Target, a phenazine antibiotic resistance protein from Pseudomonadota: MKALNFTILYVSDPAASAAFYQRLLGLPPVEQSATFAMFVLPDGGRLGLWRRDGVRPAATPGSSQSELVLSAASREEVDSCHQQWQQWGINILQQPVSMDFGYTFTAADDDGHRLRVYVYEE

Starting design, a 74-residue minibinder: GLPPYSPGRFPSFNAYQRFLIRQHRAGRISNREFKAYLRAALEAGRVRARQTDDPDEVQGLIFFFHEAHIRLRQ

The predicted pose of the binder on its target:
């Protein structure tokens, strides 16, 4: 079963958004730069703020606002998930591919919210 | 000891983190030592994150940080 423990918002200005969330959450970011920021929430989940013009796959203006990151246990689970979602007719934005951080694909729901399935290959 | 992260030796921070995971799994370093090496790599990653605008490198760093923060809590 895939774990949902990382939510990423696409933002125009990560520093401005980090200041907003720091005030709102009462926590400082654990990572912060011009291109992204990250918070670790009390339950251990992570909130990311990713500068929109650097999002990969490229964000669609007006619709791409976020992604939910689902961690898979294996490459085989990523492929099985991909095959099932394709059979269900889910919109696949990026076919399964090996990236520096692991094996991943990206899909979108009917509202344009993205779902990323990945495994951190060891 | 183990080498620190360096771009000439490891192609990415993710490659270095995988290296550390392998050393820990093989019993060559303790959990305490693993976390110490990972914290040092994380700080180097923070420095690199402030220097780079390359979107592909940034994506790699985001997931490096995500994975590192999981493991540092374990």
């Amino acid at each position: 079963m895939k774990a949902l423990n990382f939510t990423i918002l696409y933002v125009s200005d990560p520093a401005a958004s980090a200041a907003f969330y720091q005030r709102l959450l009462g926590l400082p970011p654990v990572e912060q730069s011009a291109t992204f920021a990250m918070f670790v929430l009390p339950d251990g989940g992570r909130l990311g703020l990713w500068r929109r013009d650097g999002v990969r796959p490229a964000a669609t203006p007006g619709s791409s606002q976020s992604e939910l990151v689902l961690s898979a246990a294996s490459r085989e689970e990523v492929d099985s998930c991909h095959q099932q979602w394709q059979q269900w007719g889910i919109n696949i934005l990026q076919q399964p591919v090996s990236m520096d951080f692991g094996y991943t694909f990206t899909a979108a729901d009917d509202d344009g919210h993205r779902l990323r399935v990945y495994v951190y290959e060891e | 000891g183990l080498p620190p992260y360096s771009p000439g030796r490891f192609p990415s921070f993710n490659a270095y983190q995988r290296f550390l995971i392998r050393q820990h799994r093989a019993g060559r370093i303790s959990n305490r030592e693993f976390k110490a090496y990972l914290r040092a790599a994380l700080e180097a990653g923070r420095v690199r994150a402030r220097q780079t605008d390359d979107p592909d490198e940034v994506q790699g760093l985001i997931f490096f940080f995500h994975e590192a923060h999981i493991r540092l809590r374990q």

The binder lays its third helix across the target's strands, against aromatic target residues F6, F36, W50 and Y118. Its first helix meets target D100 and Y120 through E122, and its second reaches target E31. All structures and binding effects described here are computed predictions, not measurements.

What is the expected effect of swapping binder I to T at position 21, E to I at 67 and R to L at 73? E67 hydrogen-bonds to target Y118; the others only graze the target.

Result: Likely comparable to the starting design, which stays. I67 rests on target Y118 and Y120, so packing may make up for the missing hydrogen bond.

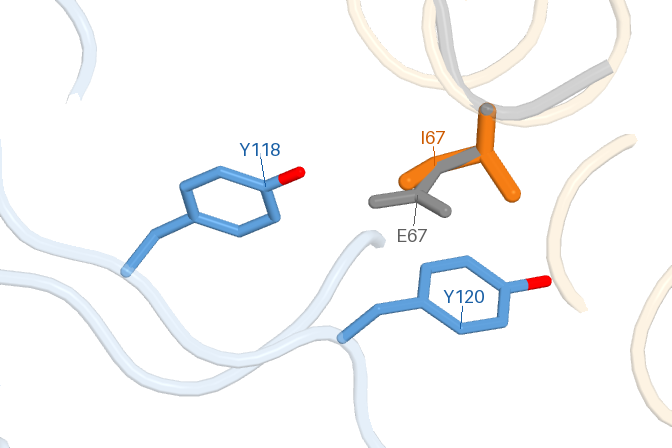
E to I at position 67 beside target Y118 and Y120, with the old side chain gray, the new orange and the target's residues blue. In every panel, a dashed line is a polar contact in that particular model; the discussion ignores those that don't recur across predictions.

Is the mutant with H to N at position 66 and R to Q at 73 a stronger or weaker binder? H66 touches target F6 and hydrogen-bonds to target R46 and Y118.

Result: Predicted stronger, and both swaps carry forward. N66 keeps both bonds and the F6 contact, while Q73 hardly touches. The smaller amide may fit this partly polar spot more easily, though neither swap is tested alone.

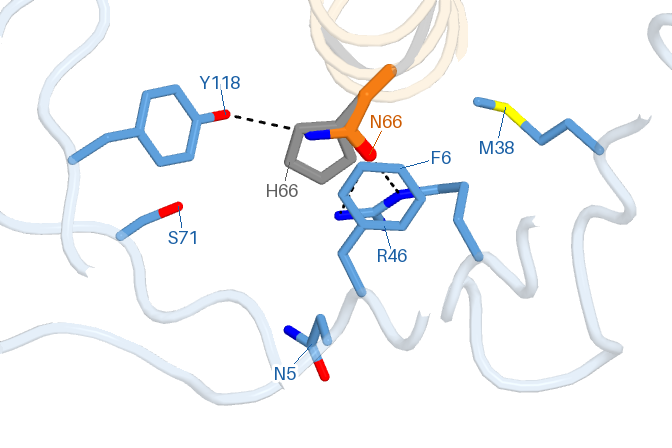
H to N at position 66, with target F6, R46 and Y118.

Is binding worse or better with D to W at position 53 and N to L at 66? D53 skims target T35 and R51; N66 bonds to target R46 and Y118.

Result: Predicted far worse than the best design so far, with no reliable placement. Leucine cannot make asparagine's hydrogen bonds, a plausible cause, though the bulky tryptophan may contribute.

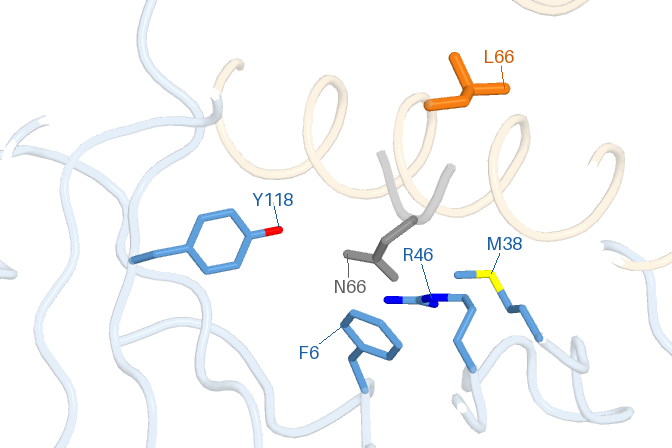
N to L at position 66, overlaid on the earlier pose near target F6, R46 and Y118.

What is expected from R to E at position 22 and F to L at 65? R22 brushes target E122, and F65 lies against target E31 and M38.

Result: Likely comparable, so neither is kept. L65 holds E31 but loses M38, suggesting that a smaller hydrophobic side chain can serve here.

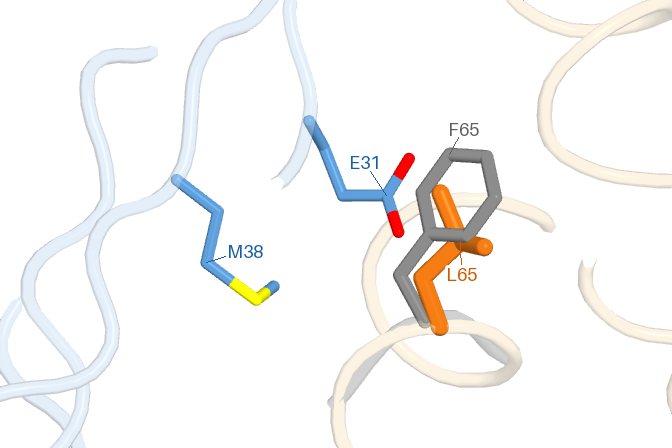
F to L at position 65, with target E31 and M38.

Do R to W at position 18, G to A at 45 and Q to R at 73 make a stronger or weaker binder? R18 bonds to the target backbone at D100 and E121; G45 and Q73 touch little or nothing.

Result: Stronger in the prediction, and all three are kept. W18 lies along target Y120 through E122, R73 bonds to the backbone of target P42, and binder E67 regains a bond to target Y118. A45 makes no steady contact but may stabilize its helix. The credit cannot be divided.

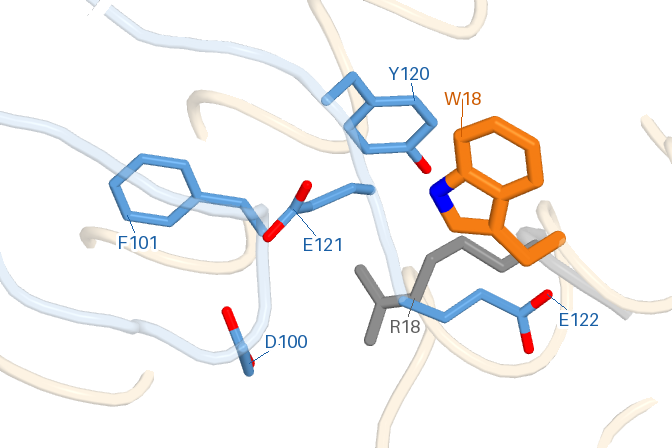
R to W at position 18, with target D100, Y120, E121 and E122.

Is binding worse or better with L to S at position 42, A to R at 49 and R to E at 50? All three originals lightly touch the target between E31 and T35.

Result: Predicted worse. R49 gains a salt bridge to target E31, but binder R46 loses its packing there and its bond to the backbone of target V30. The two arginines may compete.

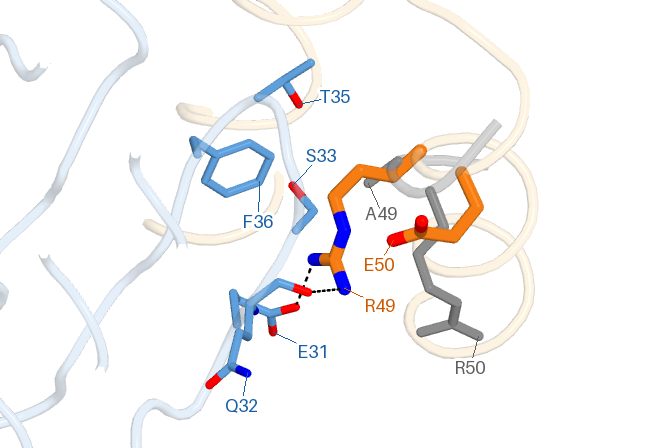
A to R at position 49 and R to E at 50, with target E31, Q32 and S33.

What outcome is expected for R to H at position 22, A to P at 49 and D to H at 56? R22 and D56 form salt bridges with target E122 and R56, respectively; A49 grazes target S33.

Result: Likely greatly impaired, with no dependable bound structure. Proline may break the second helix, and both salt bridges are probably lost.

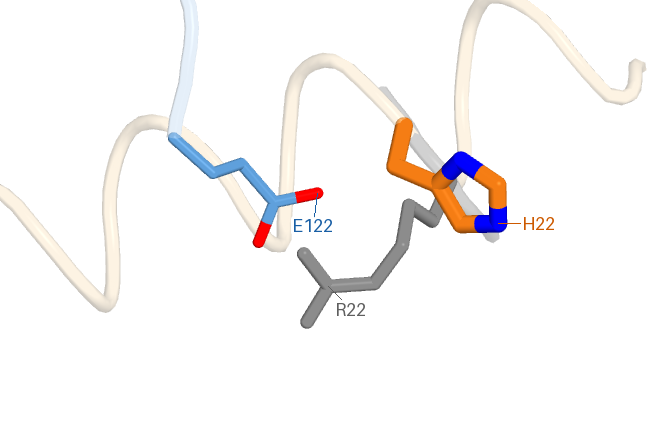
R to H at position 22, overlaid on the earlier pose near target E122.

Is the mutant with D to E at position 56 and Q to W at 59 stronger or weaker? D56 pairs with target R56, and Q59 rests on target W50 and F101.

Result: Neither; predicted binding is about on par, and the swaps are dropped. E56 keeps the salt bridge and W59 additionally reaches target R56, M99 and R116, but the wider contact brings no clear gain.

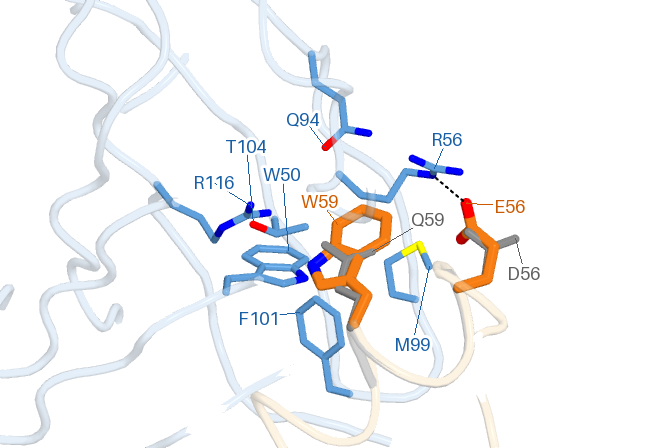
Q to W at position 59 and D to E at 56, with target W50, R56, M99 and F101.

Is binding worse or better with R to F at position 71 and R to D at 73? R71 leans on target Y120; R73 bonds to the backbone of target P42.

Result: Far worse, as modelled. F71 finds no steady partner and D73 only brushes target V40. Aspartate cannot donate arginine's hydrogen bond and may be repelled by target D43, though either swap could be responsible.

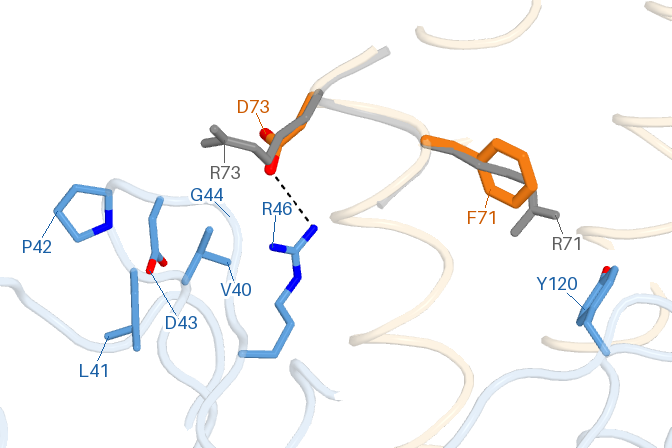
R to D at position 73 and R to F at 71, with target P42, D43 and Y120.

What is expected from D to Y at position 53 and H to N at 69? D53 now pairs with target R51; H69 touches target V30 and V40 and hydrogen-bonds to target E31.

Result: Likely impaired. Y53 trades the salt bridge for packing, N69 scarcely reaches the target, and binder R73 loses its backbone bond. Asparagine may be too small to replace the ring.

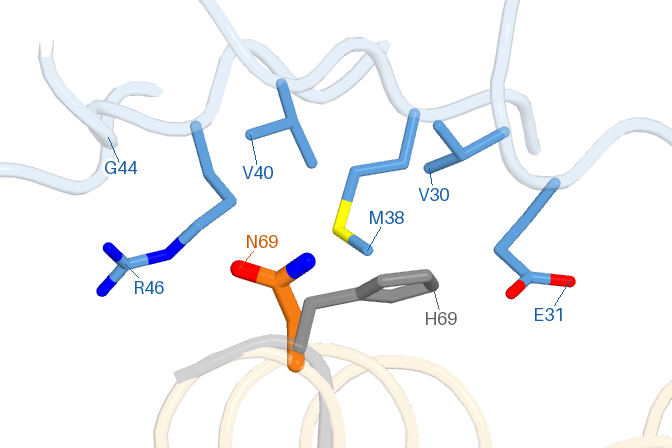
H to N at position 69, with target V30, E31 and V40.

Do W to R at position 18 and D to E at 53 give a stronger or weaker binder? W18 covers target Y120 through E122, and D53 pairs with target R51.

Result: About on par in the prediction, so the best design so far stands. R18 bonds to the backbone of target D100 and E53 keeps the salt bridge. Tryptophan therefore seems dispensable at 18.

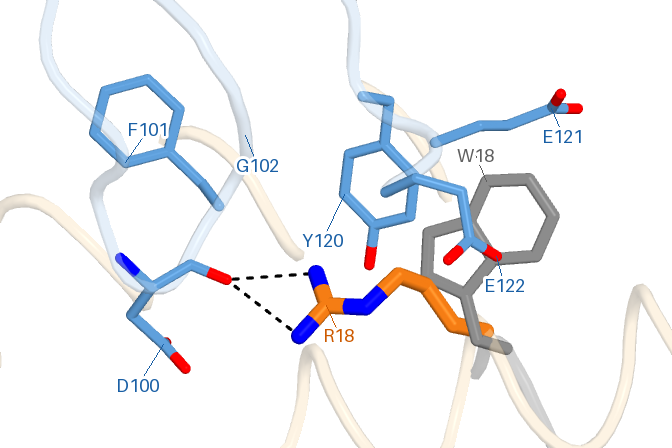
W to R at position 18, with target D100 and Y120.

Is binding worse or better with D to E at position 53 and I to P at 62? D53 pairs with target R51; I62 nestles among target F6, F36 and W50.

Result: Predicted far worse. E53 retains its bridge, while P62 loses F6. Since E53 is tolerated in the previous mutant, the likelier cause is proline distorting the third helix.

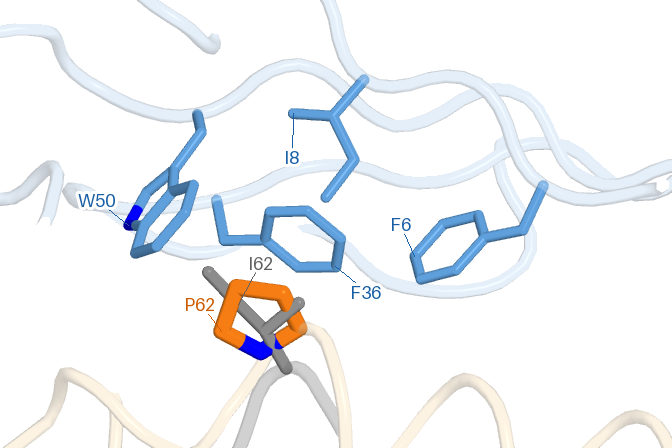
I to P at position 62, with target F6, F36 and W50.

What is the expected effect of F to R at position 65 and R to A at 73? F65 contacts target E31 and M38; R73 contacts target P42 and G44.

Result: Likely severely impaired, and the binder cannot be placed with confidence. A charge may sit poorly against M38, and alanine cannot supply arginine's hydrogen bond.

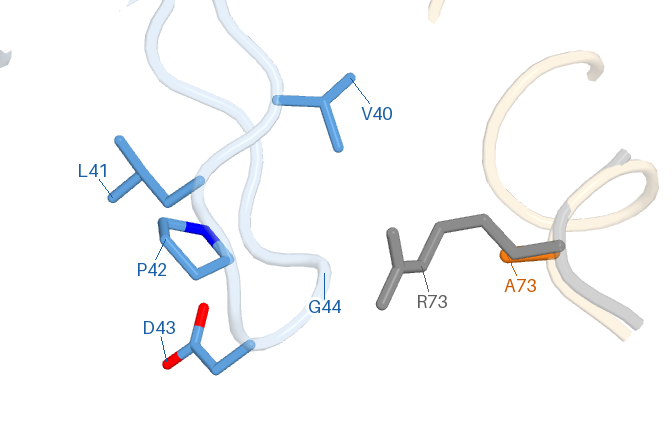
R to A at position 73, overlaid on the earlier pose near target P42 and G44.

Is the mutant with N to V at position 14 and E to T at 67 stronger or weaker? N14 hydrogen-bonds to target D100 and Y120, and E67 to target Y118.

Result: Predicted much weaker. V14 touches only target F101, and T67 only target Y120. Losing these hydrogen bonds together probably loosens this side of the interface.

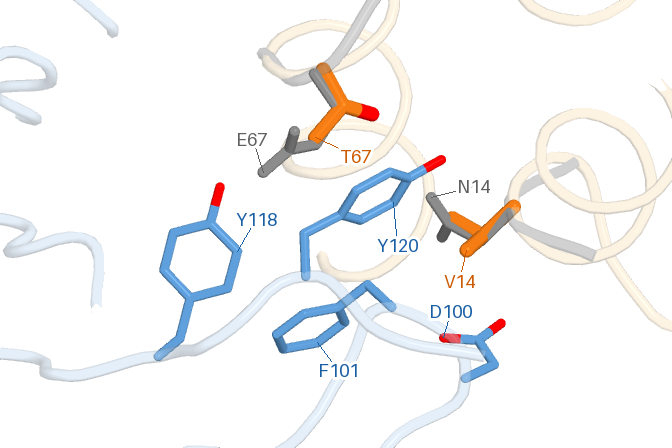
N to V at position 14 and E to T at 67, with target D100, F101, Y118 and Y120.

Is binding worse or better with R to K at position 46 and E to D at 67? Binder R46 engages target E31 and the V30 backbone; E67 contacts target Y118 and Y120.

Result: Computed to be far worse, with no trustworthy arrangement. Both charges are preserved, so reach and hydrogen-bond geometry probably matter at one or both positions.

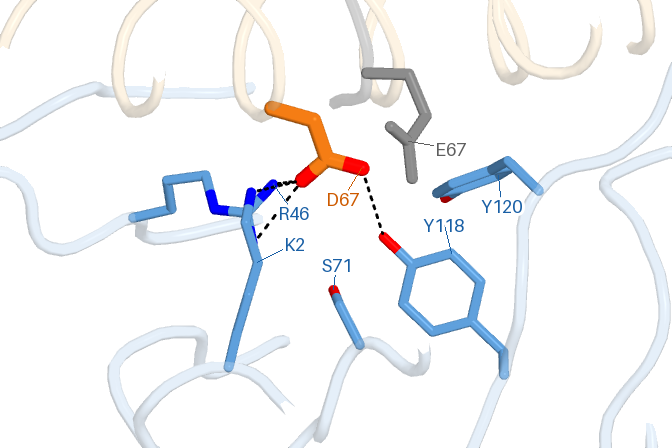
E to D at position 67, with target Y118 and Y120.

What is expected from T to F at position 52 and E to R at 67? T52 skims target T35, and E67 bonds to target Y118.

Result: Likely much impaired, with the binder's position uncertain. Arginine may be too long or may meet repulsion from target R116, but the added ring at 52 could also matter.

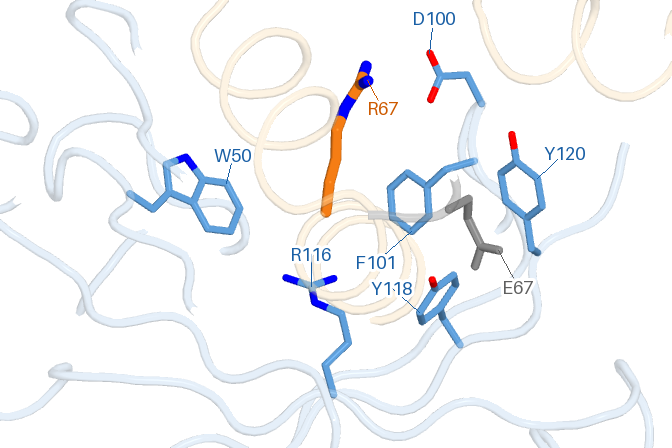
E to R at position 67, overlaid on the earlier pose near target R116, Y118 and Y120.

Do T to K at position 52 and H to N at 69 make a stronger or weaker binder? T52 brushes target T35; H69 spans target V30, E31 and V40.

Result: Far weaker by prediction, with no convincing complex. This second setback involving N69 suggests that histidine matters, and lysine near target R51 may add repulsion.

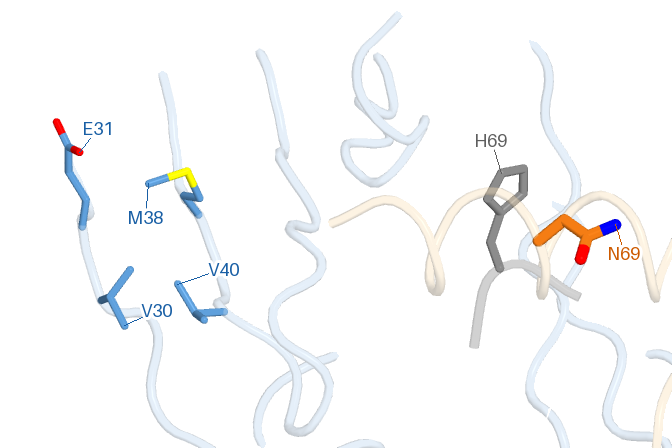
H to N at position 69, with target V30, E31, M38 and V40.

Is binding worse or better with D to L at position 53 and G to E at 60? D53 pairs with target R51; G60 hardly touches target D100 and F101.

Result: Neither; predicted binding is about unchanged, and the swaps are not kept. L53 gives up the salt bridge and E60 sits against like-charged target D100. The contacts do not explain this tolerance.

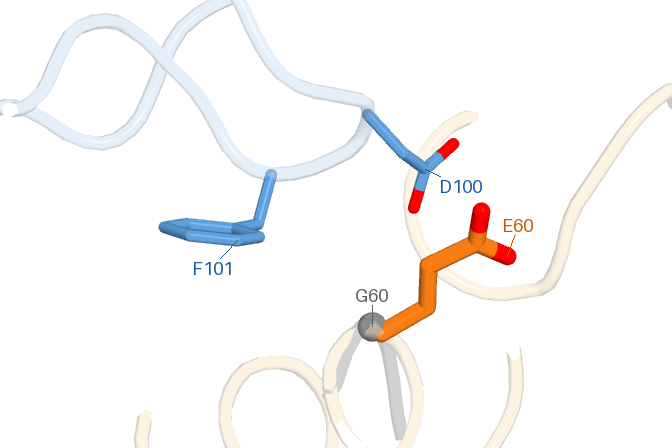
G to E at position 60, with target D100 and F101.

What is expected from Q to W at position 59 and G to K at 60? Q59 rests on target W50 and F101, while G60 grazes target D100 and F101.

Result: Likely improved, and both are kept. W59 adds target R56 and M99, and K60 lies against target M99 and D100. Because W59 gives no gain alongside E56, lysine near the acidic D100 may be what helps, alone or with the larger ring.

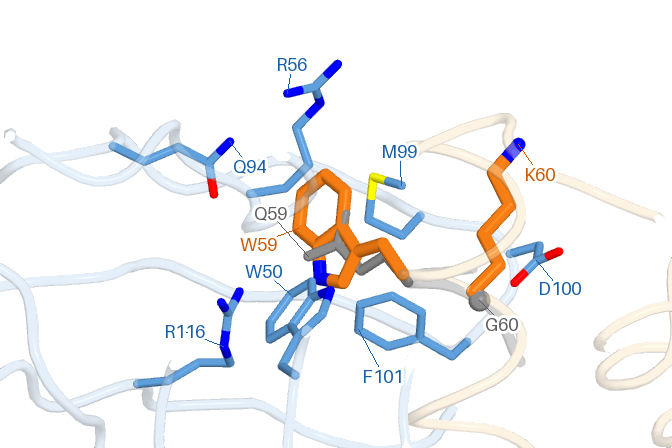
Q to W at position 59 and G to K at 60, with target W50, M99, D100 and F101.

The overall best carries W18, A45, W59, K60 and N66, and is predicted to bind far better than the start: GLPPYSPGRFPSFNAYQWFLIRQHRAGRISNREFKAYLRAALEAARVRARQTDDPDEVWKLIFFFNEAHIRLRQ

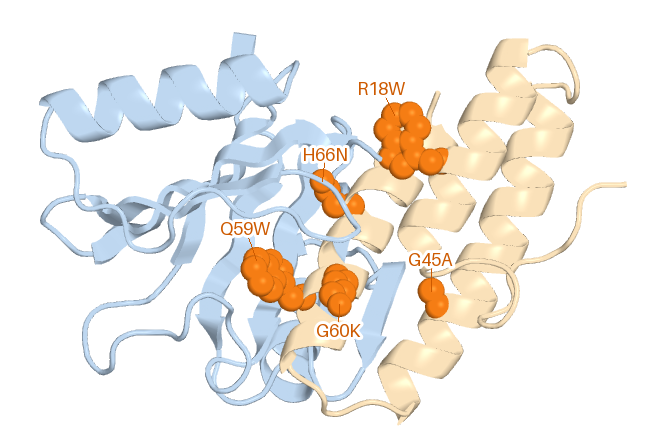
The whole final complex, with the target pale blue, the binder pale orange and side chains that differ from the start as orange spheres.

What does this target want from a binder? The predictions favor an unbroken third helix with hydrophobic I62 and F63 against the target's aromatic residues, although F63 is never varied, and phenylalanine or leucine at 65. Around these they favor well-placed hydrogen bonds: binder N66 and E67 to target Y118, H69 and R46 to target E31, and N14 to target D100 and Y120. Tryptophan at 59 together with lysine at 60 suits the target loop from M99 to F101, and arginines at 71 and 73 supply edge contacts.

Binder positions 18 and 53 tolerate some variety. The predictions disfavor mutants with proline at 49 or 62, arginine at 49 or 65, leucine at 66, asparagine at 69, aspartate at 73, or threonine, aspartate or arginine at 67, where isoleucine is tolerated in the starting design. Each of these comes with other swaps, so the individual warnings remain inferences.